User: The opening methionine of large ribosomal subunit protein uL23, from the Patescibacteria group, sits within the site this antibody Fv is modelled against.

Target: MKLRPVLTEKSMSEAKKGNYTFFVERNMNKRQIRKMIEDVFGVKVVKVRTMNIVGEVRRTNTGKKRTIKPKKKAIVTLEGKDKIDLFGEVKK

Starting design: VH: EVQLVQSGAEVKKPGASVKVSCKASGYNFTYSYIHWVRQAPGQGLEWIGGIYPEDGKTFYRRKFQGRVTMTADTSTSTVYMELSSLRSEDTAVYYCARVLSVFFNSLAYWGQGTLVTVSS VL: DVQVTQSPSSLSASVGDRVTITCRSSQSIDEDDPWSSFSWYLHKPGKAPQLLIYEISIRASGVPDRFSGSGSGTDFTLTISSLQPEDFATYYCQQGDDDPLTFGQGTKVEIK

Predicted structure:
């Protein structure tokens, strides 16, 4: 998978304004993200913002080490009234 | 609708190679991972690897690294899996499968399977 | 490599029975990792595998309500609340946290 929708109260509120938040693969740049979103969903993207989230190592309640992998988020702003169905199953 | 149609059954001798095709239709081929899974007689499902057609990037189970090559042709919407240095234990039904969506990597759409028989 | 072990390897059951199949992963599936996934499949001889459950507990389209999935961490369960004649098959779990997708060895559900 290349995209994972971020489904929080804030991100869902932003989606109503045309701002869609995804986890993306760390090696993707803004140009690749724009192109993928436009081609997959048939929408026009006017802005892409990205954030790198640093990984860490924690200890669990049982004292074992737990690795939290680094992540990348993208916020994609769509033109006009374009929308993405975040709950759709298979796109035809 | 999403369809994956595989090439026909193959009979090979040990040491040969086989190339199985998987032609996709009914979706945007470029942006969906295709995976390959096999089942040998009396065995469970075994994941082989996958490919992302947009950039041709592949990832293989370590067991197959060096013997498997996956390629994608976006102009024909076709993925190929080539397995070299065949052994009798490579006799299996080989499936291509597409992920459920760009959001989920569960294998929702499957080809009909291709029987590859390796015998002396 | 992540290993996924199913239990039991086989079972015999009658129509109407409640059937439970478990999977244990050698590595904890981190609920904070957006790329982690866990799925269940049904496979009958001569047919392609069929996705039953994705994302631990979500039924795929067309899958009857008698199938349910649950679990977290390293332990996952598929439950068939009332076994039907068409449910005699081999069931596989699949964990996909990293590049390697790993199937369990399978659980064969046979008629008693």
């Amino acid at each position: 998978m290349k995209l994972r929708p971020v489904l929080t109260e804030k991100s869902m509120s932003e989606a109503k304004k045309g701002n869609y938040t995804f986890f993306v693969e760390r090696n993707m740049n803004k140009r690749q993200i724009r192109k993928m979103i436009e081609d997959v969903f048939g929408v026009k993207v006017v802005k892409v913002r990205t954030m790198n989230i640093v990984g860490e190592v924690r200890r669990t309640n049982t004292g074992k080490k737990r690795t939290i992998k680094p992540k990348k988020k993208a916020i994609v702003t769509l033109e006009g009234k374009d929308k993405i169905d975040l709950f759709g199953e298979v796109k035809k | 609708e999403v369809q994956l149609v595989q090439s026909g059954a193959e009979v090979k001798k040990p040491g040969a190679s086989v190339k199985v095709s998987c032609k996709a239709s009914g979706y945007n081929f470029t942006y969906s991972y295709i995976h390959w899974v096999r089942q040998a007689p009396g065995q469970g499902l075994e994941w082989i690897g996958g490919i992302y057609p947009e950039d041709g990037k592949t990832f293989y189970r370590r067991k197959f690294q060096g013997r498997v090559t996956m390629t994608a042709d976006t102009s024909t919407s076709t993925v190929y899996m080539e397995l070299s240095s065949l052994r009798s234990e490579d006799t299996a039904v080989y499936y291509c499968a597409r992920v459920l969506s760009v959001f989920f990597n569960s294998l929702a759409y499957w080809g009909q399977g291709t029987l590859v028989t390796v015998s002396s | 490599d992540v290993q996924v072990t199913q239990s039991p390897s086989s079972l015999s059951a009658s129509v109407g029975d409640r059937v439970t199949i478990t999977c244990r992963s050698s590595q904890s599936i981190d609920e904070d990792d957006p790329w982690s996934s866990f799925s269940w499949y049904l496979h009958k001889p001569g047919k392609a595998p069929q996705l039953l459950i994705y994302e631990i507990s979500i039924r795929a389209s067309g899958v009857p309500d008698r199938f349910s999935g649950s679990g977290s961490g390293t332990d996952f369960t598929l439950t068939i609340s009332s076994l039907q004649p068409e449910d005699f098959a081999t069931y596989y779990c699949q964990q996909g946290d990293d590049d390697p997708l790993t199937f369990g060895q399978g659980t064969k559900v046979e008629i008693k």

Model: That residue, Met1, begins a stretch that meets both the binder's heavy chain (HC) and its light chain (LC). Residues without a chain label belong to the target, and numbering is sequential along each chain. Every structure and binding effect here is a computational prediction, not a measurement.

User: Is binding preserved with HC Y31G, S101T, F103E and N105M?

Model: No, it's predicted to fall sharply, with no reliable pose. In the working design, HC Tyr31 lies against Met36, Asp39 and Val40, HC Asn105 touches Met1, and HC Phe103 nestles among Leu3, Pro5, Phe22, Phe41 and Leu86. Removing both rings and putting a charge in that greasy patch are the likely problems.

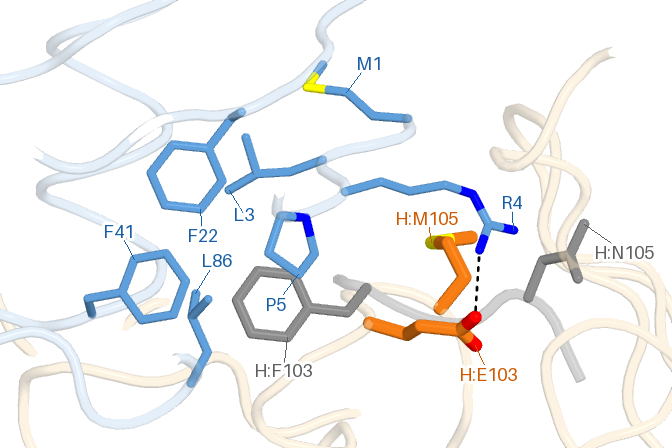
HC F103E and N105M near Met1, Leu3, Phe22 and Phe41, with old side chains gray, new ones orange and target residues blue. The close-ups each come from a single predicted structure, whose polar contacts are dashed; the text counts only contacts that most of the models share.

User: Would HC N28S and Y31H with LC D30I and S36R be preferred over the working design?

Model: No; neither is predicted to bind better. HC His31 keeps the tyrosine's packing and hydrogen bond to Asp39, suggesting another polar ring can serve. HC Asn28's backbone bond on Asp39 and LC Asp30's salt bridge to Arg66 disappear without evident net cost.

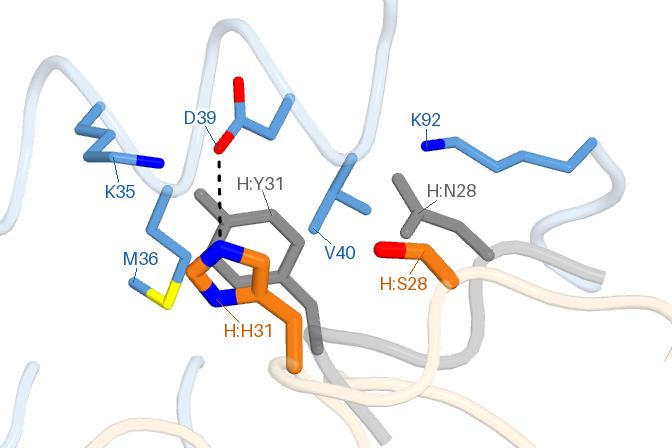
HC Y31H and N28S beside Met36, Asp39 and Val40.

User: Is HC Y33D with LC W35Y, S36N and I58N an upgrade?

Model: No, a large predicted downgrade, without a dependable pose. LC Trp35 normally spans Met1 through Arg4, Phe23 and Val24, while HC Tyr33 touches Met1 and Lys2 and hydrogen-bonds to Glu25. A smaller ring may cover too little, and aspartate may repel Glu25.

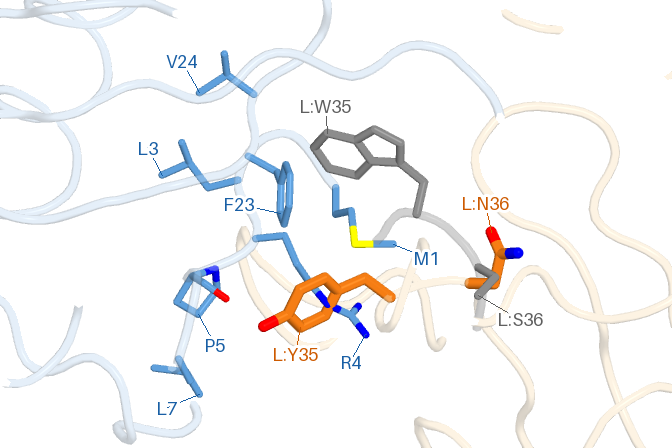
LC W35Y and S36N, overlaid on the earlier pose, near Leu3, Arg4, Phe23 and Val24.

User: Does binding survive HC G26V with LC D30G, D97I and D98S?

Model: Yes, it's essentially preserved in the prediction, and the working design stays. The three aspartates' salt bridges to Arg66 and Lys69 go, as does LC Pro34's packing against Arg4. Those bridges may be dispensable because LC Asp32 and Asp33 pair with the same residues.

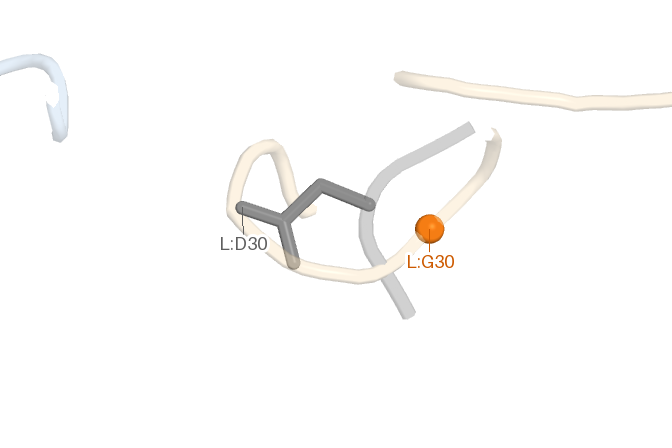
LC D30G, with the old binder overlaid on the new pose and no target residue close enough to draw.

User: Would the mutant with HC N28V, Y52D and F103I plus LC S36Y be preferred?

Model: No, the working design is expected to bind far better. The mutant can't be placed reliably. Isoleucine is hydrophobic but may not fill HC Phe103's niche; the swaps also remove HC Tyr52's ring from beside Lys2, so the cause isn't isolated.

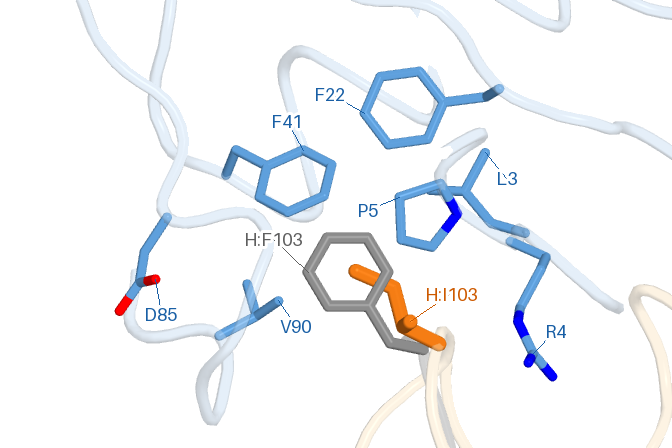
HC F103I among Leu3, Pro5, Phe22 and Phe41.

User: Is HC F104E with LC W35Q an upgrade?

Model: No, a steep computed downgrade, with no trustworthy pose. HC Phe104 only grazes Met1 and Arg4, so losing LC Trp35's broad aromatic face is the likelier cause, though the new charge could contribute.

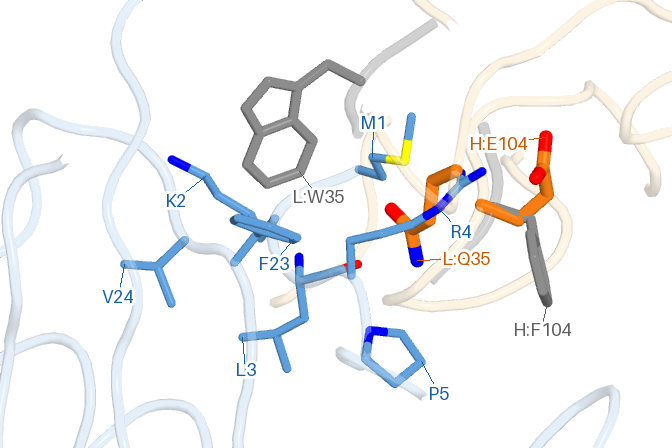
LC W35Q and HC F104E, overlaid on the earlier pose, near Met1, Arg4 and Phe23.

User: Is binding preserved with LC D98G and L101Y?

Model: Preserved and improved, by prediction, so this becomes the working design. LC Gly98 gives up a salt bridge to Lys69, LC Trp35 stops packing against Arg4, and neither residue at LC position 101 makes lasting target contact. The contacts don't explain the gain.

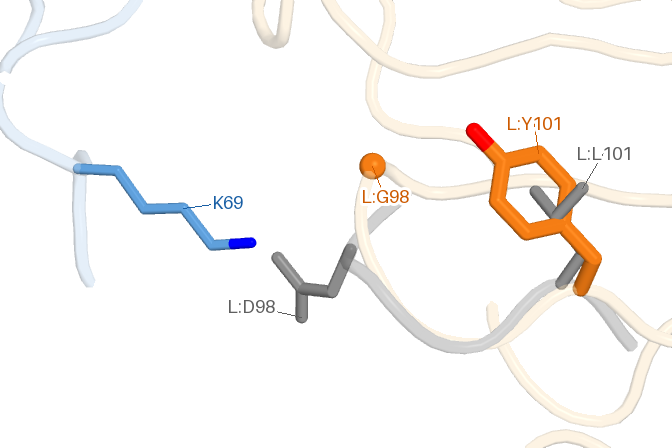
LC D98G and L101Y, shown with Lys69.

User: Would HC Y31S with Y52T be preferred over that design?

Model: No, the working design binds far better in the model, and the mutant's placement is uncertain. Serine and threonine keep hydroxyls but probably lack the reach of HC Tyr31 toward the Met36–Val40 helix and of HC Tyr52 toward Lys2.

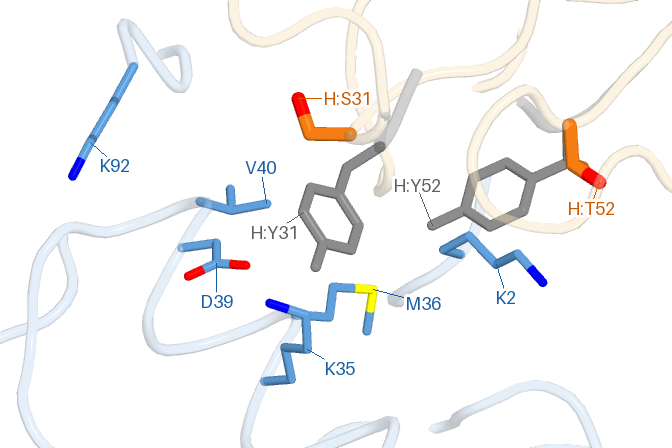
HC Y31S and Y52T, overlaid on the earlier pose, near Lys2, Met36, Asp39 and Val40.

User: Is HC Y33H with LC E31P, S36N and D99N an upgrade?

Model: No, more of a predicted sidegrade, and it isn't kept. HC His33 still rests on Lys2 but loses Met1 and the Glu25 hydrogen bond, so that bond looks optional. Of the new LC residues, only Pro31 even brushes the target, at Arg66.

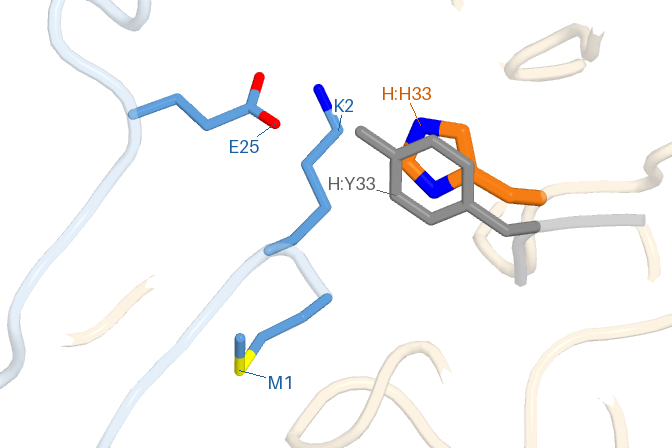
HC Y33H beside Met1, Lys2 and Glu25.

User: Does binding hold with HC S32F, K57R and N105D plus LC E31P?

Model: It's predicted to improve greatly, and all four swaps join the working design. HC Phe32 reaches Val40, where serine makes no steady contact. HC Arg57 hydrogen-bonds to Asn27, which lysine only skims, and lies against Met28. HC Asp105 trades asparagine's Met1 contact for a salt bridge to Lys2. LC Pro31 has no lasting partner.

HC Tyr31 also gains Lys35 and a backbone hydrogen bond with Met1, while HC Tyr52 and Val102 lose Lys2 contacts and LC Trp35 leaves Met1. Added hydrophobic cover and polar pairing plausibly help, but no single swap can be credited.

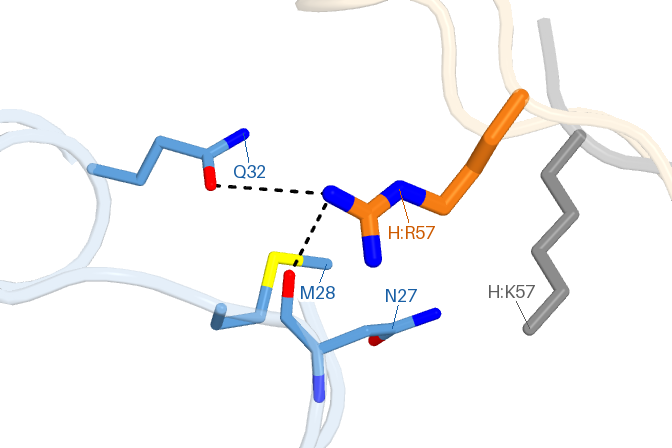
HC K57R beside Asn27, Met28 and Gln32.

User: Would HC L100P with F104Y be preferred?

Model: No; predicted binding is about equal, so neither swap is kept. HC Tyr104 leans on Val90 just as phenylalanine now does. HC Pro100 and LC Tyr54 also reach Val90, but extra packing on the target's tail brings no evident benefit.

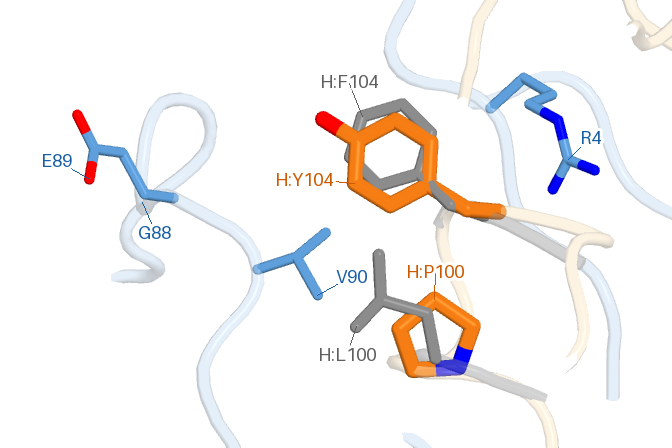
HC F104Y and L100P near Arg4, Glu89 and Val90.

User: Is HC E54D with F104Y an upgrade?

Model: No, a large downgrade in the model. The shorter HC Asp54 loses glutamate's hydrogen bond to Gln32, and HC Tyr104 leaves Val90. HC Tyr31 loses Met1 and Lys35 and HC Phe32 loses Val40, though HC Arg57 gains a bridge to Glu25. Since F104Y is tolerated alongside L100P, E54D is the stronger suspect.

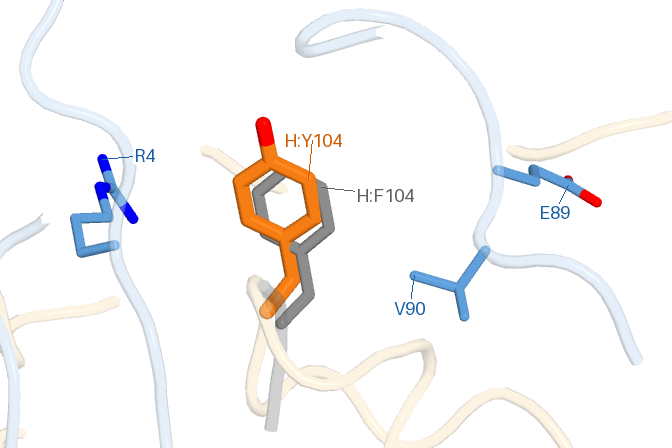
HC F104Y near Arg4, Glu89 and Val90.

User: Is binding preserved with HC N28T and E54D?

Model: No, computed binding drops heavily, and no convincing pose emerges. HC Asn28 now only grazes Asp39, which again points to HC Glu54's reach toward Gln32, although E54D never appears alone.

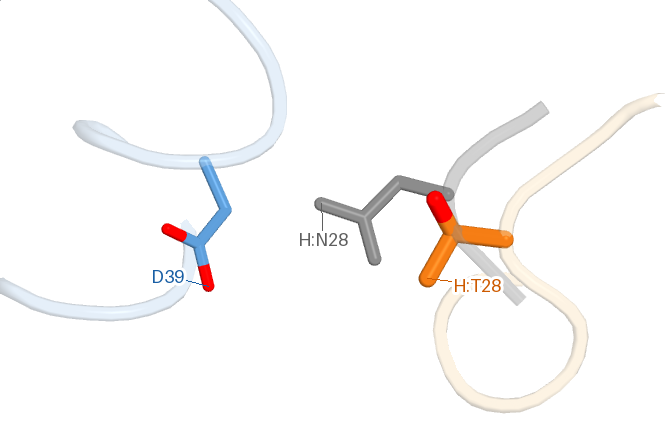
HC N28T beside Asp39.

User: Would HC F104A with LC D30L, D33G and I58R be preferred?

Model: No, the working design is predicted to bind far better, and the mutant has no settled pose. The swaps remove HC Phe104's ring from Val90 and the acids pairing with Arg66 and Lys69. Earlier mutants tolerate losing LC Asp30, so the other three swaps seem likelier causes.

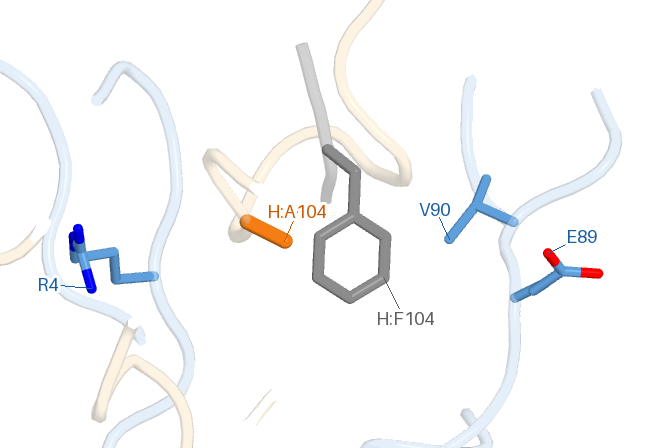
HC F104A near Arg4, Glu89 and Val90.

User: Is HC E54I with LC W35S, S37T and E55N an upgrade?

Model: No, a severe predicted downgrade, and the pose shifts. LC Ser35 merely brushes Lys2 where tryptophan covers a broad surface, LC Asn55 loses the salt bridge to Arg4, and HC Ile54 cannot hydrogen-bond to Gln32. New packing by HC Val102 and Phe103 apparently fails to compensate.

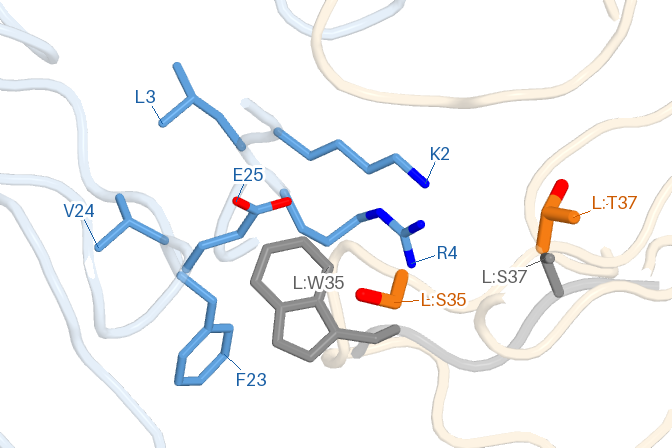
LC W35S and S37T near Lys2, Arg4, Phe23 and Val24.

User: Which design comes out best?

Model: The one carrying HC S32F, K57R and N105D with LC E31P, D98G and L101Y. It's predicted to bind far better than the start, with a confidently modelled interface.

Final design: VH: EVQLVQSGAEVKKPGASVKVSCKASGYNFTYFYIHWVRQAPGQGLEWIGGIYPEDGRTFYRRKFQGRVTMTADTSTSTVYMELSSLRSEDTAVYYCARVLSVFFDSLAYWGQGTLVTVSS VL: DVQVTQSPSSLSASVGDRVTITCRSSQSIDPDDPWSSFSWYLHKPGKAPQLLIYEISIRASGVPDRFSGSGSGTDFTLTISSLQPEDFATYYCQQGDGDPYTFGQGTKVEIK

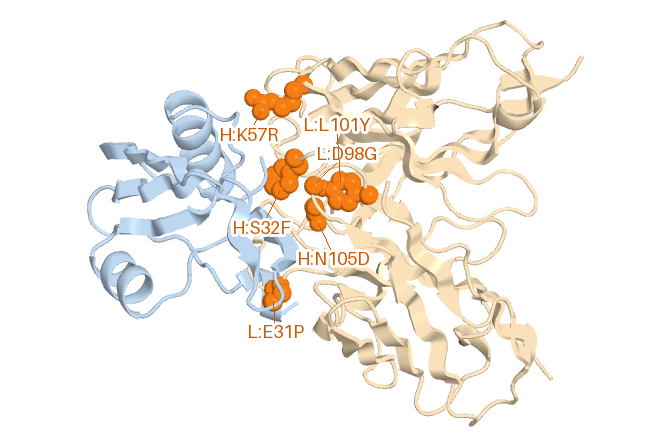
The whole final complex, with the target pale blue, the binder pale orange and side chains that differ from the start as orange spheres.

User: What does this target want from a binder?

Model: The predictions favor aromatic cover on its hydrophobic surfaces: HC Phe103 among Leu3, Pro5, Phe22 and Phe41, LC Trp35 across Lys2–Arg4, Phe23 and Val24, and a hydrogen-bonding ring at HC position 31 against the Met36–Val40 helix. HC Phe32, Tyr33 and Tyr52 extend that cover.

Around it, they favor polar partners of suitable length and charge: HC Glu54 for Gln32, HC Arg57 for Asn27, HC Asp105 for Lys2 and LC Glu55 for Arg4. Some acids facing Arg66 and Lys69 appear expendable while others remain.

Because the swaps come in groups, these roles are inferences. With that limit, the predictions argue against shortening HC Glu54, replacing HC Phe103 or LC Trp35 with smaller or charged residues, and trading the interface tyrosines for small side chains.